Reading an antibody interface on an Aeromonas HEAT repeat protein

The target is a HEAT repeat domain-containing protein from Aeromonas, possibly just one domain of it. The binder is an antibody Fv with a heavy chain (HC) and a light chain (LC), each numbered sequentially.

Target sequence: MMNNEQKLIHHLLAGVKDPRSDVKAAALIAIGESGMIDEDLFIAALEDGVKDPRADVKAAAHAGMGRMLRNSNRQ

Starting binder: VH: EVQLQESGPSLVKPSQTLSLTCSVTGDTDDIYRWSWIRKFPGNKLEYMGYITLEDITYYHPSLKSRISITRDTSKNQHYLQLSSVTTEDTATYYCANNGFKYWGEGTLVTVSA VL: DIVLTQSPATLSVTPGDSVSLSCRASQSVKQDLHWYQQKSHESPRLLIKYATVLMSGIPSRFSGSGSGTDFTLSINSVETEDFGMYFCQQLYSETVTFGGGTKLEIK

Predicted structure:
């Protein structure tokens, strides 16, 4: 049985695989806001996002990376 | 490589429930969502909905009262149920993955008295 | 729903001709548009994802262009295997929709 943190991680990862640009972009931003820099699948999702052919998804991936760095350093 | 195959009855009577299975084989590591699409006579395609690996569903609003999409994780199978069918539900039914790269071969379902 | 209008409905050509197929959306779908080929008795085959990205294994004579509301699928030097139906699909809205299709047939 997954705990709530694990469930949320899986939902965010599902969001970055959604074919809709708005959904994927929102998921990438949220991954960055989490600050979970040691979550390898989140890092891989951000790196994949910068390669997305759609400009708004690329922008969200870059923003997510910046937010990840900021939020992981707050502690 | 992923392969999908639809199965189920090819003939359904009006007012009954149409039930189909999508069986998935191959490497599914990057696949998290399974869609159902149908093609009516006259080449009109309609997106019906999806289910995710976390059992989250989306249904097209026009079908929302009649459609159910479920899955069995242990069998790598996803299921479509469409209740109260009419002759207007006659179509070829496809399942597809989240990127729409992989489609099943399709199965024709005829709704006829 | 976002309506996708494909034109022409039918396009009759000789192998070797170059053609363009149009898909117009009733509102902007940004780049969230796919192109499919479907031959008789086959499932749809994804040709172009996100308006411009050619899928692996699809011949380079196929290309896609456009964004927003106006999209084009181009086939440079049609081959006999290319005859069939072509559909566009938008994935911008939660309610995914398809165009009505263009039939590419031999003249």
């Amino acid at each position: 049985m997954m705990n709530n943190e694990q469930k949320l991680i899986h939902h965010l990862l599902a969001g970055v695989k959604d074919p809709r640009s708005d959904v994927k972009a929102a998921a990438l931003i949220a991954i960055g806001e989490s600050g979970m820099i040691d979550e390898d699948l989140f890092i891989a999702a951000l790196e994949d996002g910068v390669k997305d052919p759609r400009a708004d998804v690329k922008a969200a991936a870059h923003a997510g990376m910046g937010r990840m760095l900021r939020n992981s350093n707050r502690q | 490589e992923v392969q999908l195959q639809e199965s189920g009855p090819s003939l359904v009577k009006p007012s009954q429930t149409l039930s189909l299975t999508c069986s998935v084989t191959g490497d599914t590591d990057d696949i998290y969502r399974w869609s159902w699409i149908r093609k009516f006579p006259g080449n009109k395609l309609e997106y019906m909905g999806y289910i995710t690996l976390e059992d989250i569903t989306y249904y097209h609003p026009s079908l929302k009262s009649r459609i159910s999409i479920t899955r069995d994780t242990s069998k790598n199978q996803h299921y479509l149920q469409l209740s109260s069918v009419t002759t207007e539900d006659t179509a070829t039914y496809y399942c597809a993955n989240n990127g729409f790269k992989y489609w099943g071969e399709g199965t024709l379902v005829t709704v006829s008295a | 729903d976002i309506v996708l209008t494909q034109s022409p409905a039918t396009l009759s050509v000789t192998p070797g001709d170059s053609v363009s197929l149009s898909c117009r959306a009733s509102q902007s779908v940004k780049q969230d548009l796919h192109w499919y080929q479907q031959k008789s008795h086959e499932s749809p085959r994804l040709l172009i994802k996100y308006a411009t990205v050619l899928m692996s294994g699809i011949p380079s004579r196929f290309s896609g262009s456009g964004s927003g509301t106006d999209f084009t699928l181009s086939i440079n030097s049609v081959e006999t295997e290319d005859f069939g139906m072509y559909f566009c699909q938008q994935l911008y809205s939660e309610t995914v929709t398809f165009g009505g299709g263009t039939k590419l047939e031999i003249k």

The site spans helical residues H10, H11, A14, K17, S21, D22, A55 and D56, and loop residues D18, P19, R20, P53 and R54. Binder residues always carry HC or LC; the rest are the target's. All structures and outcomes here are computed predictions, with nothing measured in an assay.

Each trial mutates the parent sequence, the best design so far. The first parent has no reliable pose on the target.

Is HC D30L, in CDR-H1, worth making? Probably not; binding is predicted to fall. A carboxylate gives way to a hydrophobic side chain, but neither version settles on the target, so no contact explains the drop.

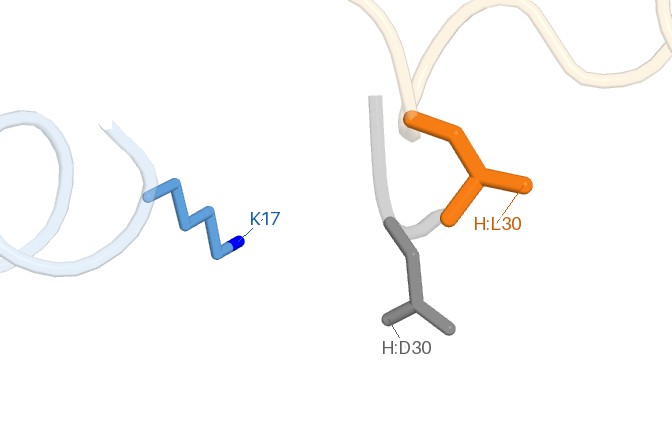
HC D30L near target K17, with the old side chain gray, the new one orange and target residues blue. Each close-up shows one of several predicted models, with close polar atoms joined by dashes; some don't hold up in repeat predictions, and the text doesn't count them.

Would you expect LC Y50E, in CDR-L2, to help the binder engage? No, it should hinder engagement. An aromatic ring becomes a negative charge, though with placement still uncertain the cause is unclear.

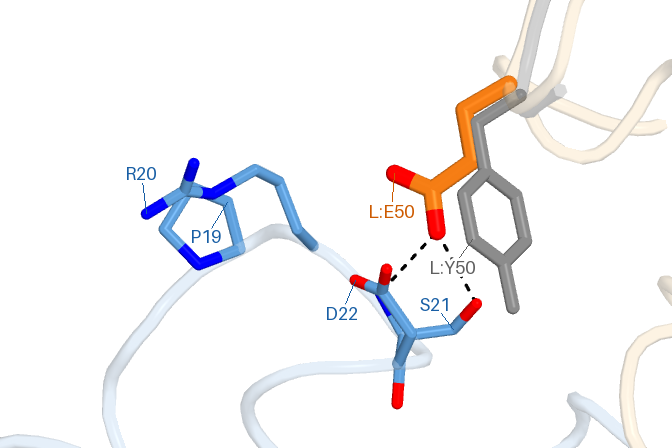
LC Y50E with target P19, R20, S21 and D22, the old binder overlaid on the new pose.

Is HC R33Q in CDR-H1, together with LC Y92H in CDR-L3, favourable or unfavourable? Neither; the prediction looks neutral. Removing a positive charge and shrinking a ring leave the binder without a dependable pose, and the parent sequence stays.

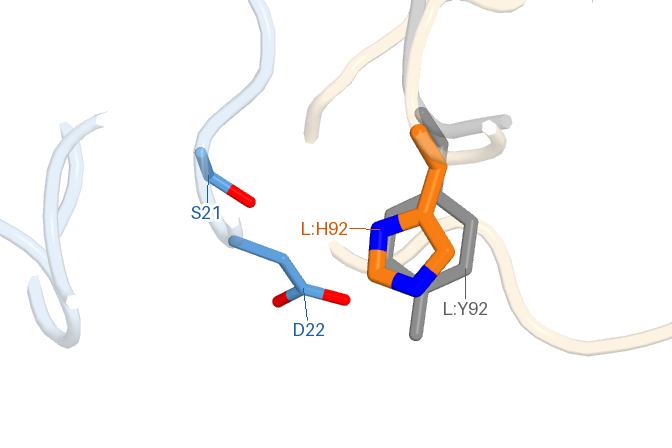
LC Y92H beside target S21 and D22.

Does LC Q31P, in CDR-L1, compromise binding? No, predicted binding is about the same. Proline restricts the backbone and gives up glutamine's hydrogen-bonding groups, but there is no settled interface to judge it against. It is not kept.

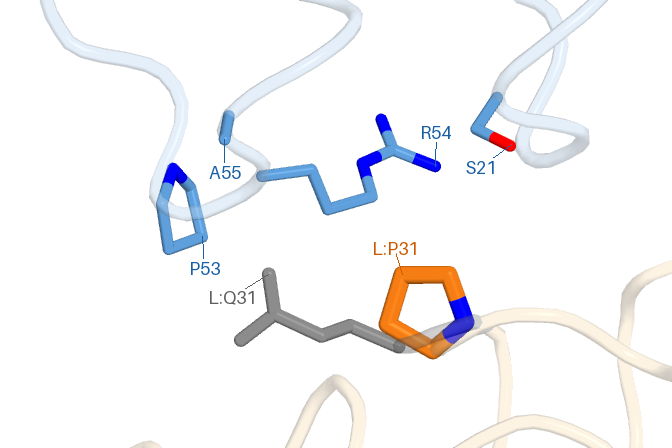
LC Q31P with target S21, P53, R54 and A55.

Which direction does binding move with LC L91F, in CDR-L3? Upward, in the model. The leucine version has no clear placement, whereas the mutant takes up a defined pose with LC F91 against P19. Aromatic faces stack well on proline rings, which plausibly anchors the binder. This becomes the parent sequence.

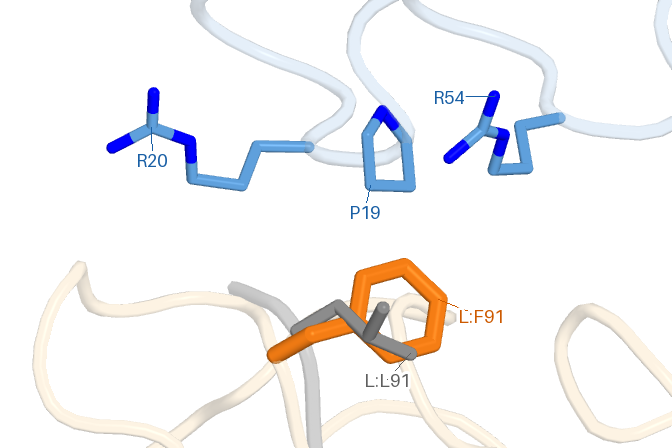
LC L91F with target P19, R20 and R54.

How would you rate LC K30Y, in CDR-L1? Very harmful, by prediction. The lysine forms salt bridges with both D22 and D56, and with tyrosine the pose becomes unreliable. A neutral ring cannot balance two carboxylates, which likely accounts for the loss.

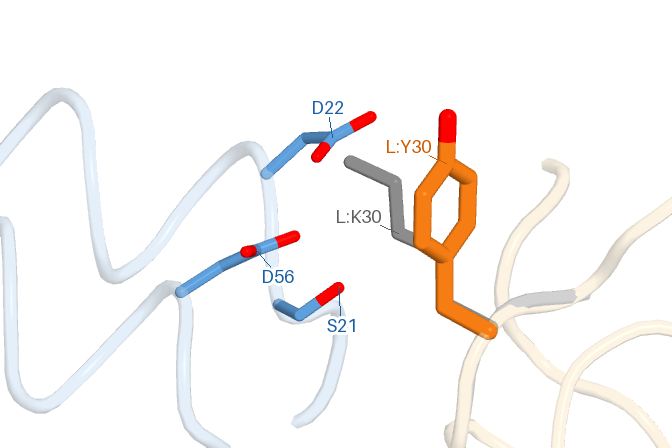
LC K30Y with target S21, D22 and D56, the variant overlaid on the earlier pose.

Is it worth combining HC E54H, in CDR-H2, with LC D32Q, in CDR-L1? Probably not; a large fall in binding is predicted. HC E54 rests against H11. LC D32 packs against R20 and S21, hydrogen-bonds to the S21 side chain and backbone, and forms a salt bridge with R54. The mutant has no trustworthy pose. Losing that salt bridge is a plausible cause, but the mutations are not tested separately.

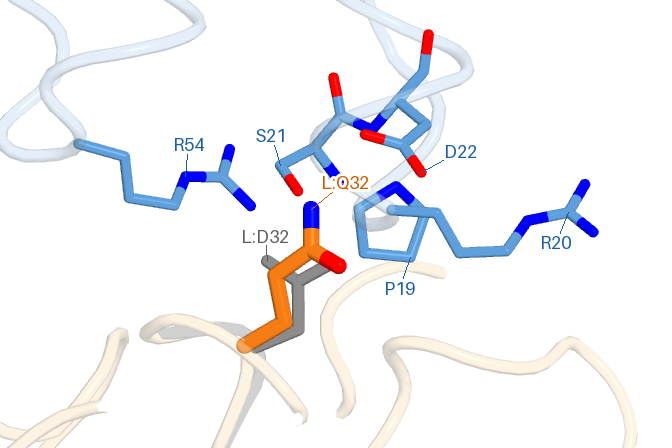
LC D32Q with target P19, R20, S21, D22 and R54, the variant overlaid on the earlier pose.

Would you expect LC Y50L with LC Y92W to help engagement? No, they should hinder it severely. LC Y50 lies against P53 and R54, LC Y92 hydrogen-bonds to D22, and the mutant loses its defined placement. Leucine lacks a flat face for proline and arginine, while tryptophan may be too bulky; either could be responsible.

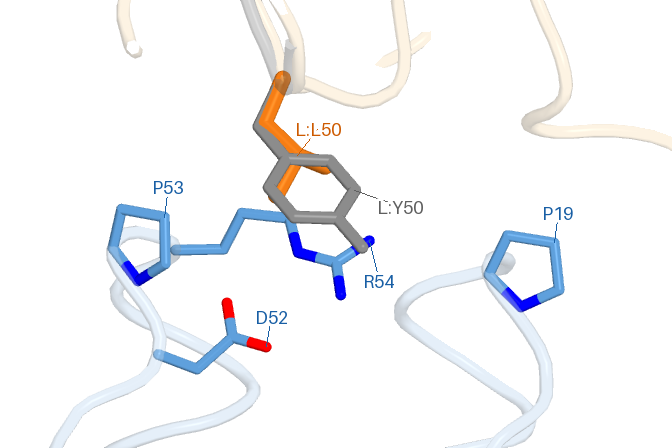
LC Y50L with target P19, D52, P53 and R54, the variant overlaid on the earlier pose.

Is HC Y32R, in CDR-H1, with LC F91E favourable or unfavourable? Strongly unfavourable in the prediction. Charges replace the rings that cover A14 and K17 (HC Y32) and P19 (LC F91), and no firm pose remains. Arginine may repel K17, and glutamate is a poor partner for proline, though their shares are unknown.

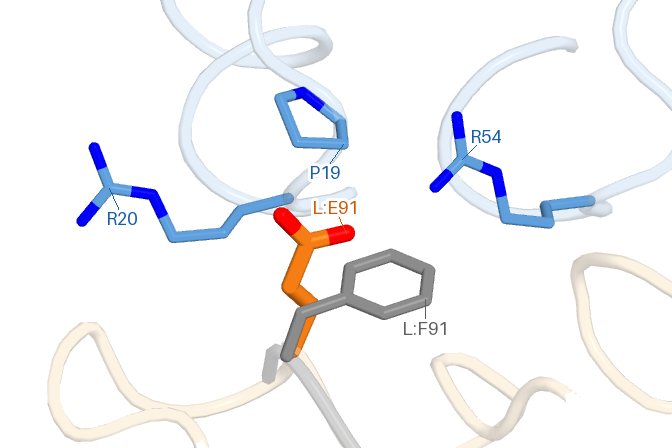
LC F91E with target P19, R20 and R54, the variant overlaid on the earlier pose.

Does HC K101E, in CDR-H3, with LC Y92F compromise binding? It doesn't; the pair is predicted to strengthen it. HC position 101 makes no lasting target contact with either residue. LC F92 gives up tyrosine's hydrogen bond to D22 and only grazes R20 and D22. These contacts do not explain the gain, but they suggest the hydroxyl is dispensable. Both mutations join the parent sequence.

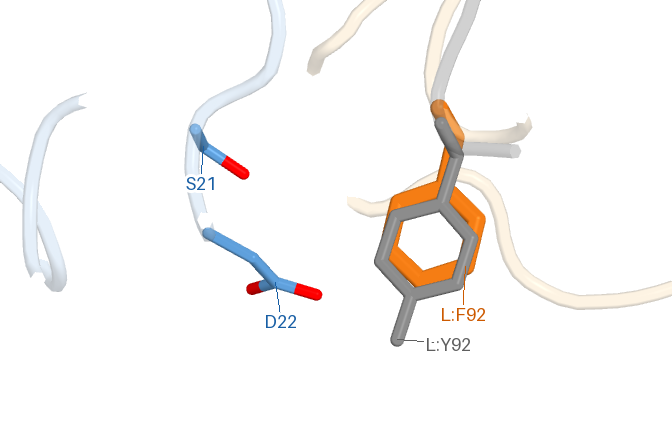
LC Y92F beside target S21 and D22.

Which way does binding move with HC Y32L and LC K30G? Downward, as modelled. Leucine still covers A14 and K17 as tyrosine does, but glycine loses the salt bridges to D22 and D56. That is the likelier cause, in line with LC K30Y, although leucine may contribute.

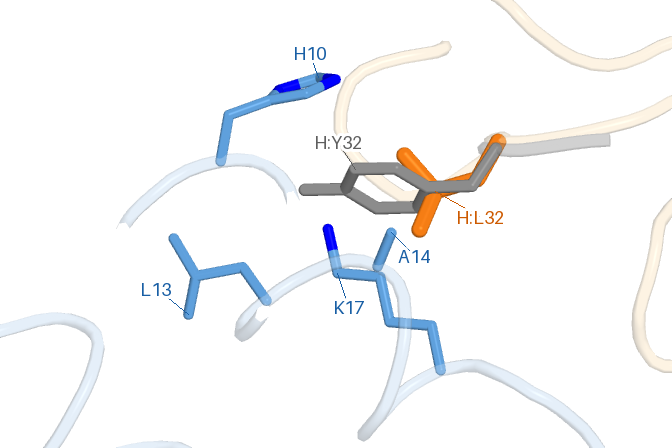
HC Y32L with target H10, L13, A14 and K17.

How would you rate HC R33G with HC N98R, in CDR-H3? Highly beneficial, most likely. In the parent, HC R33 forms a salt bridge with D18 and packs on P19, close to the like-charged R20, while HC N98 hydrogen-bonds to the K17 backbone. In the mutant, glycine makes no steady contact and HC R98 inherits the old arginine's partners.

Elsewhere, HC E54 gains packing with H10, LC F92 settles against D22, and LC Q31 hydrogen-bonds to the A55 backbone. Supplying the arginine from another loop may seat the whole Fv better. The pair is carried forward, with neither credited alone.

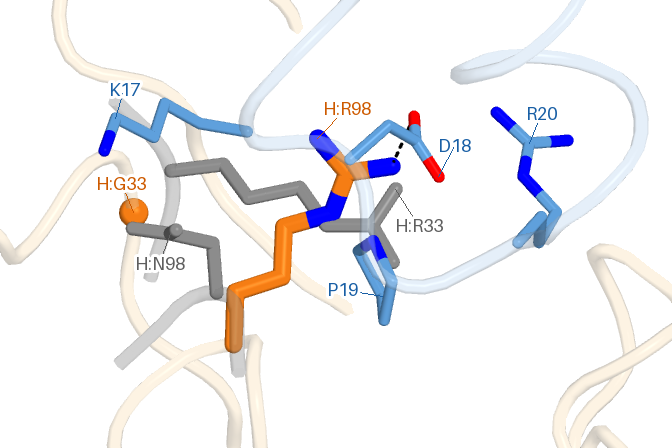
HC N98R and HC R33G with target K17, D18, P19 and R20.

Is HC Y50R, in CDR-H2, worth making? Probably not; predicted binding drops. Tyrosine just brushes R20, whereas arginine brings a positive charge close to it, and the hydrogen bond from LC Q31 to A55 disappears. Repulsion may shift the binder.

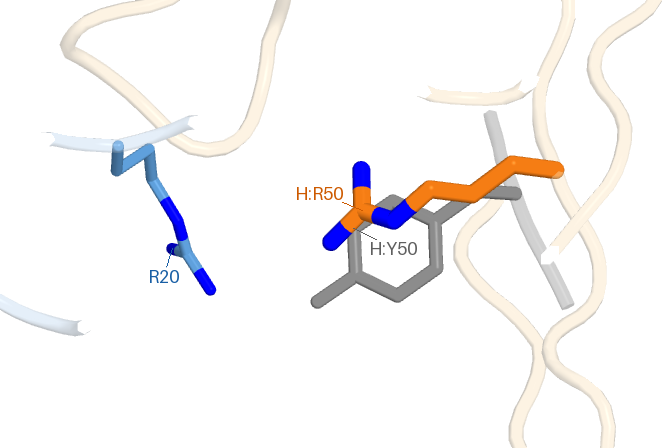
HC Y50R beside target R20.

Would you expect LC Q31M with LC D32Y to help engagement? No, they should greatly hinder it. LC Q31 packs on R54 and bonds to the A55 backbone, while LC D32 holds S21 and R54 through hydrogen bonds and a salt bridge. With methionine and tyrosine, the model cannot place the binder reliably. Larger, less polar side chains probably suit this patch poorly.

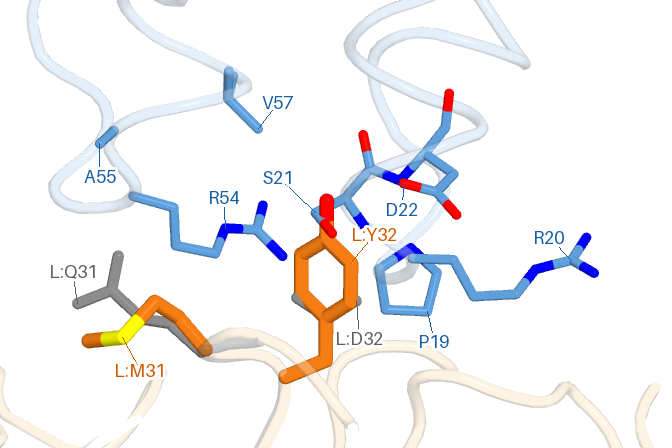
LC D32Y and LC Q31M with target P19, R20, S21, D22, R54, A55 and V57, the variant overlaid on the earlier pose.

Is HC Y32Q with HC R98M favourable or unfavourable? Very unfavourable, according to the model. Glutamine keeps tyrosine's packing on K17 and adds a backbone hydrogen bond there. Methionine still touches P19 and removes the like charge near R20, but forfeits the salt bridge with D18. That loss probably dominates, though it is not isolated.

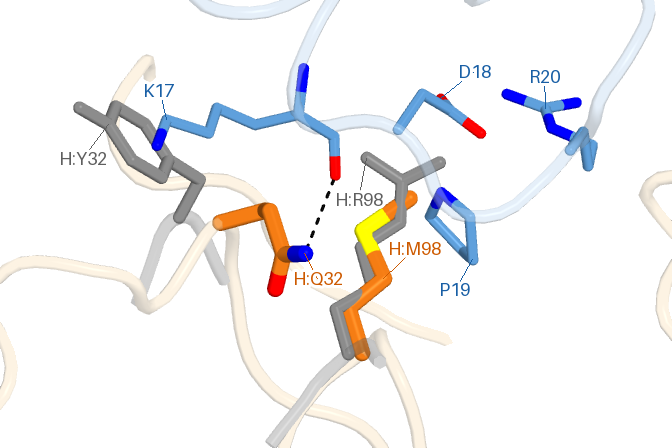
HC R98M and HC Y32Q with target K17, D18, P19 and R20.

Does HC D30Q compromise binding? No, predicted binding is intact. Aspartate scarcely reaches K17, and glutamine hydrogen-bonds to it without an overall gain, perhaps because an exposed bond competes with water. The parent sequence stays.

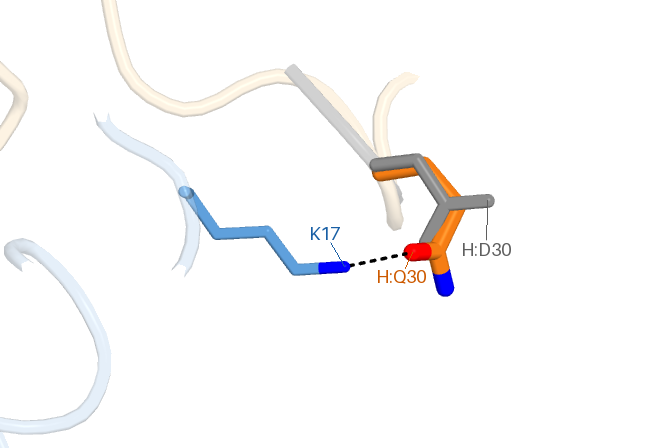
HC D30Q beside target K17.

The best design carries HC R33G, HC N98R, HC K101E, LC L91F and LC Y92F. It is predicted to bind far better than the start, with moderate confidence in its interface.

Final binder: VH: EVQLQESGPSLVKPSQTLSLTCSVTGDTDDIYGWSWIRKFPGNKLEYMGYITLEDITYYHPSLKSRISITRDTSKNQHYLQLSSVTTEDTATYYCANRGFEYWGEGTLVTVSA VL: DIVLTQSPATLSVTPGDSVSLSCRASQSVKQDLHWYQQKSHESPRLLIKYATVLMSGIPSRFSGSGSGTDFTLSINSVETEDFGMYFCQQFFSETVTFGGGTKLEIK

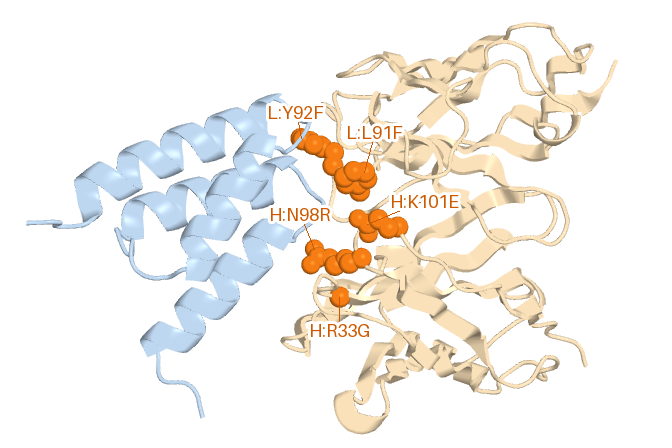
The final complex, with the target pale blue, the binder pale orange and side chains that differ from the start as orange spheres.

The predictions favour matched charges around an aromatic contact at P19. They point to phenylalanine at LC 91 for that proline, arginine at HC 98 for D18 with glycine at HC 33, lysine at LC 30 for D22 and D56, and aspartate at LC 32 for S21 and R54. LC E94, never varied, pairs with R20.

Around these, the model supports LC Y50 and LC V53 over P53, LC Q31 reaching the A55 backbone, LC F92 against D22, HC Y32 on K17, and HC E54 at H10 and H11. It disfavours further positive charge near R20, neutral replacements for the salt-bridging residues, and charges in place of the packing rings, although much of that evidence comes from paired mutations.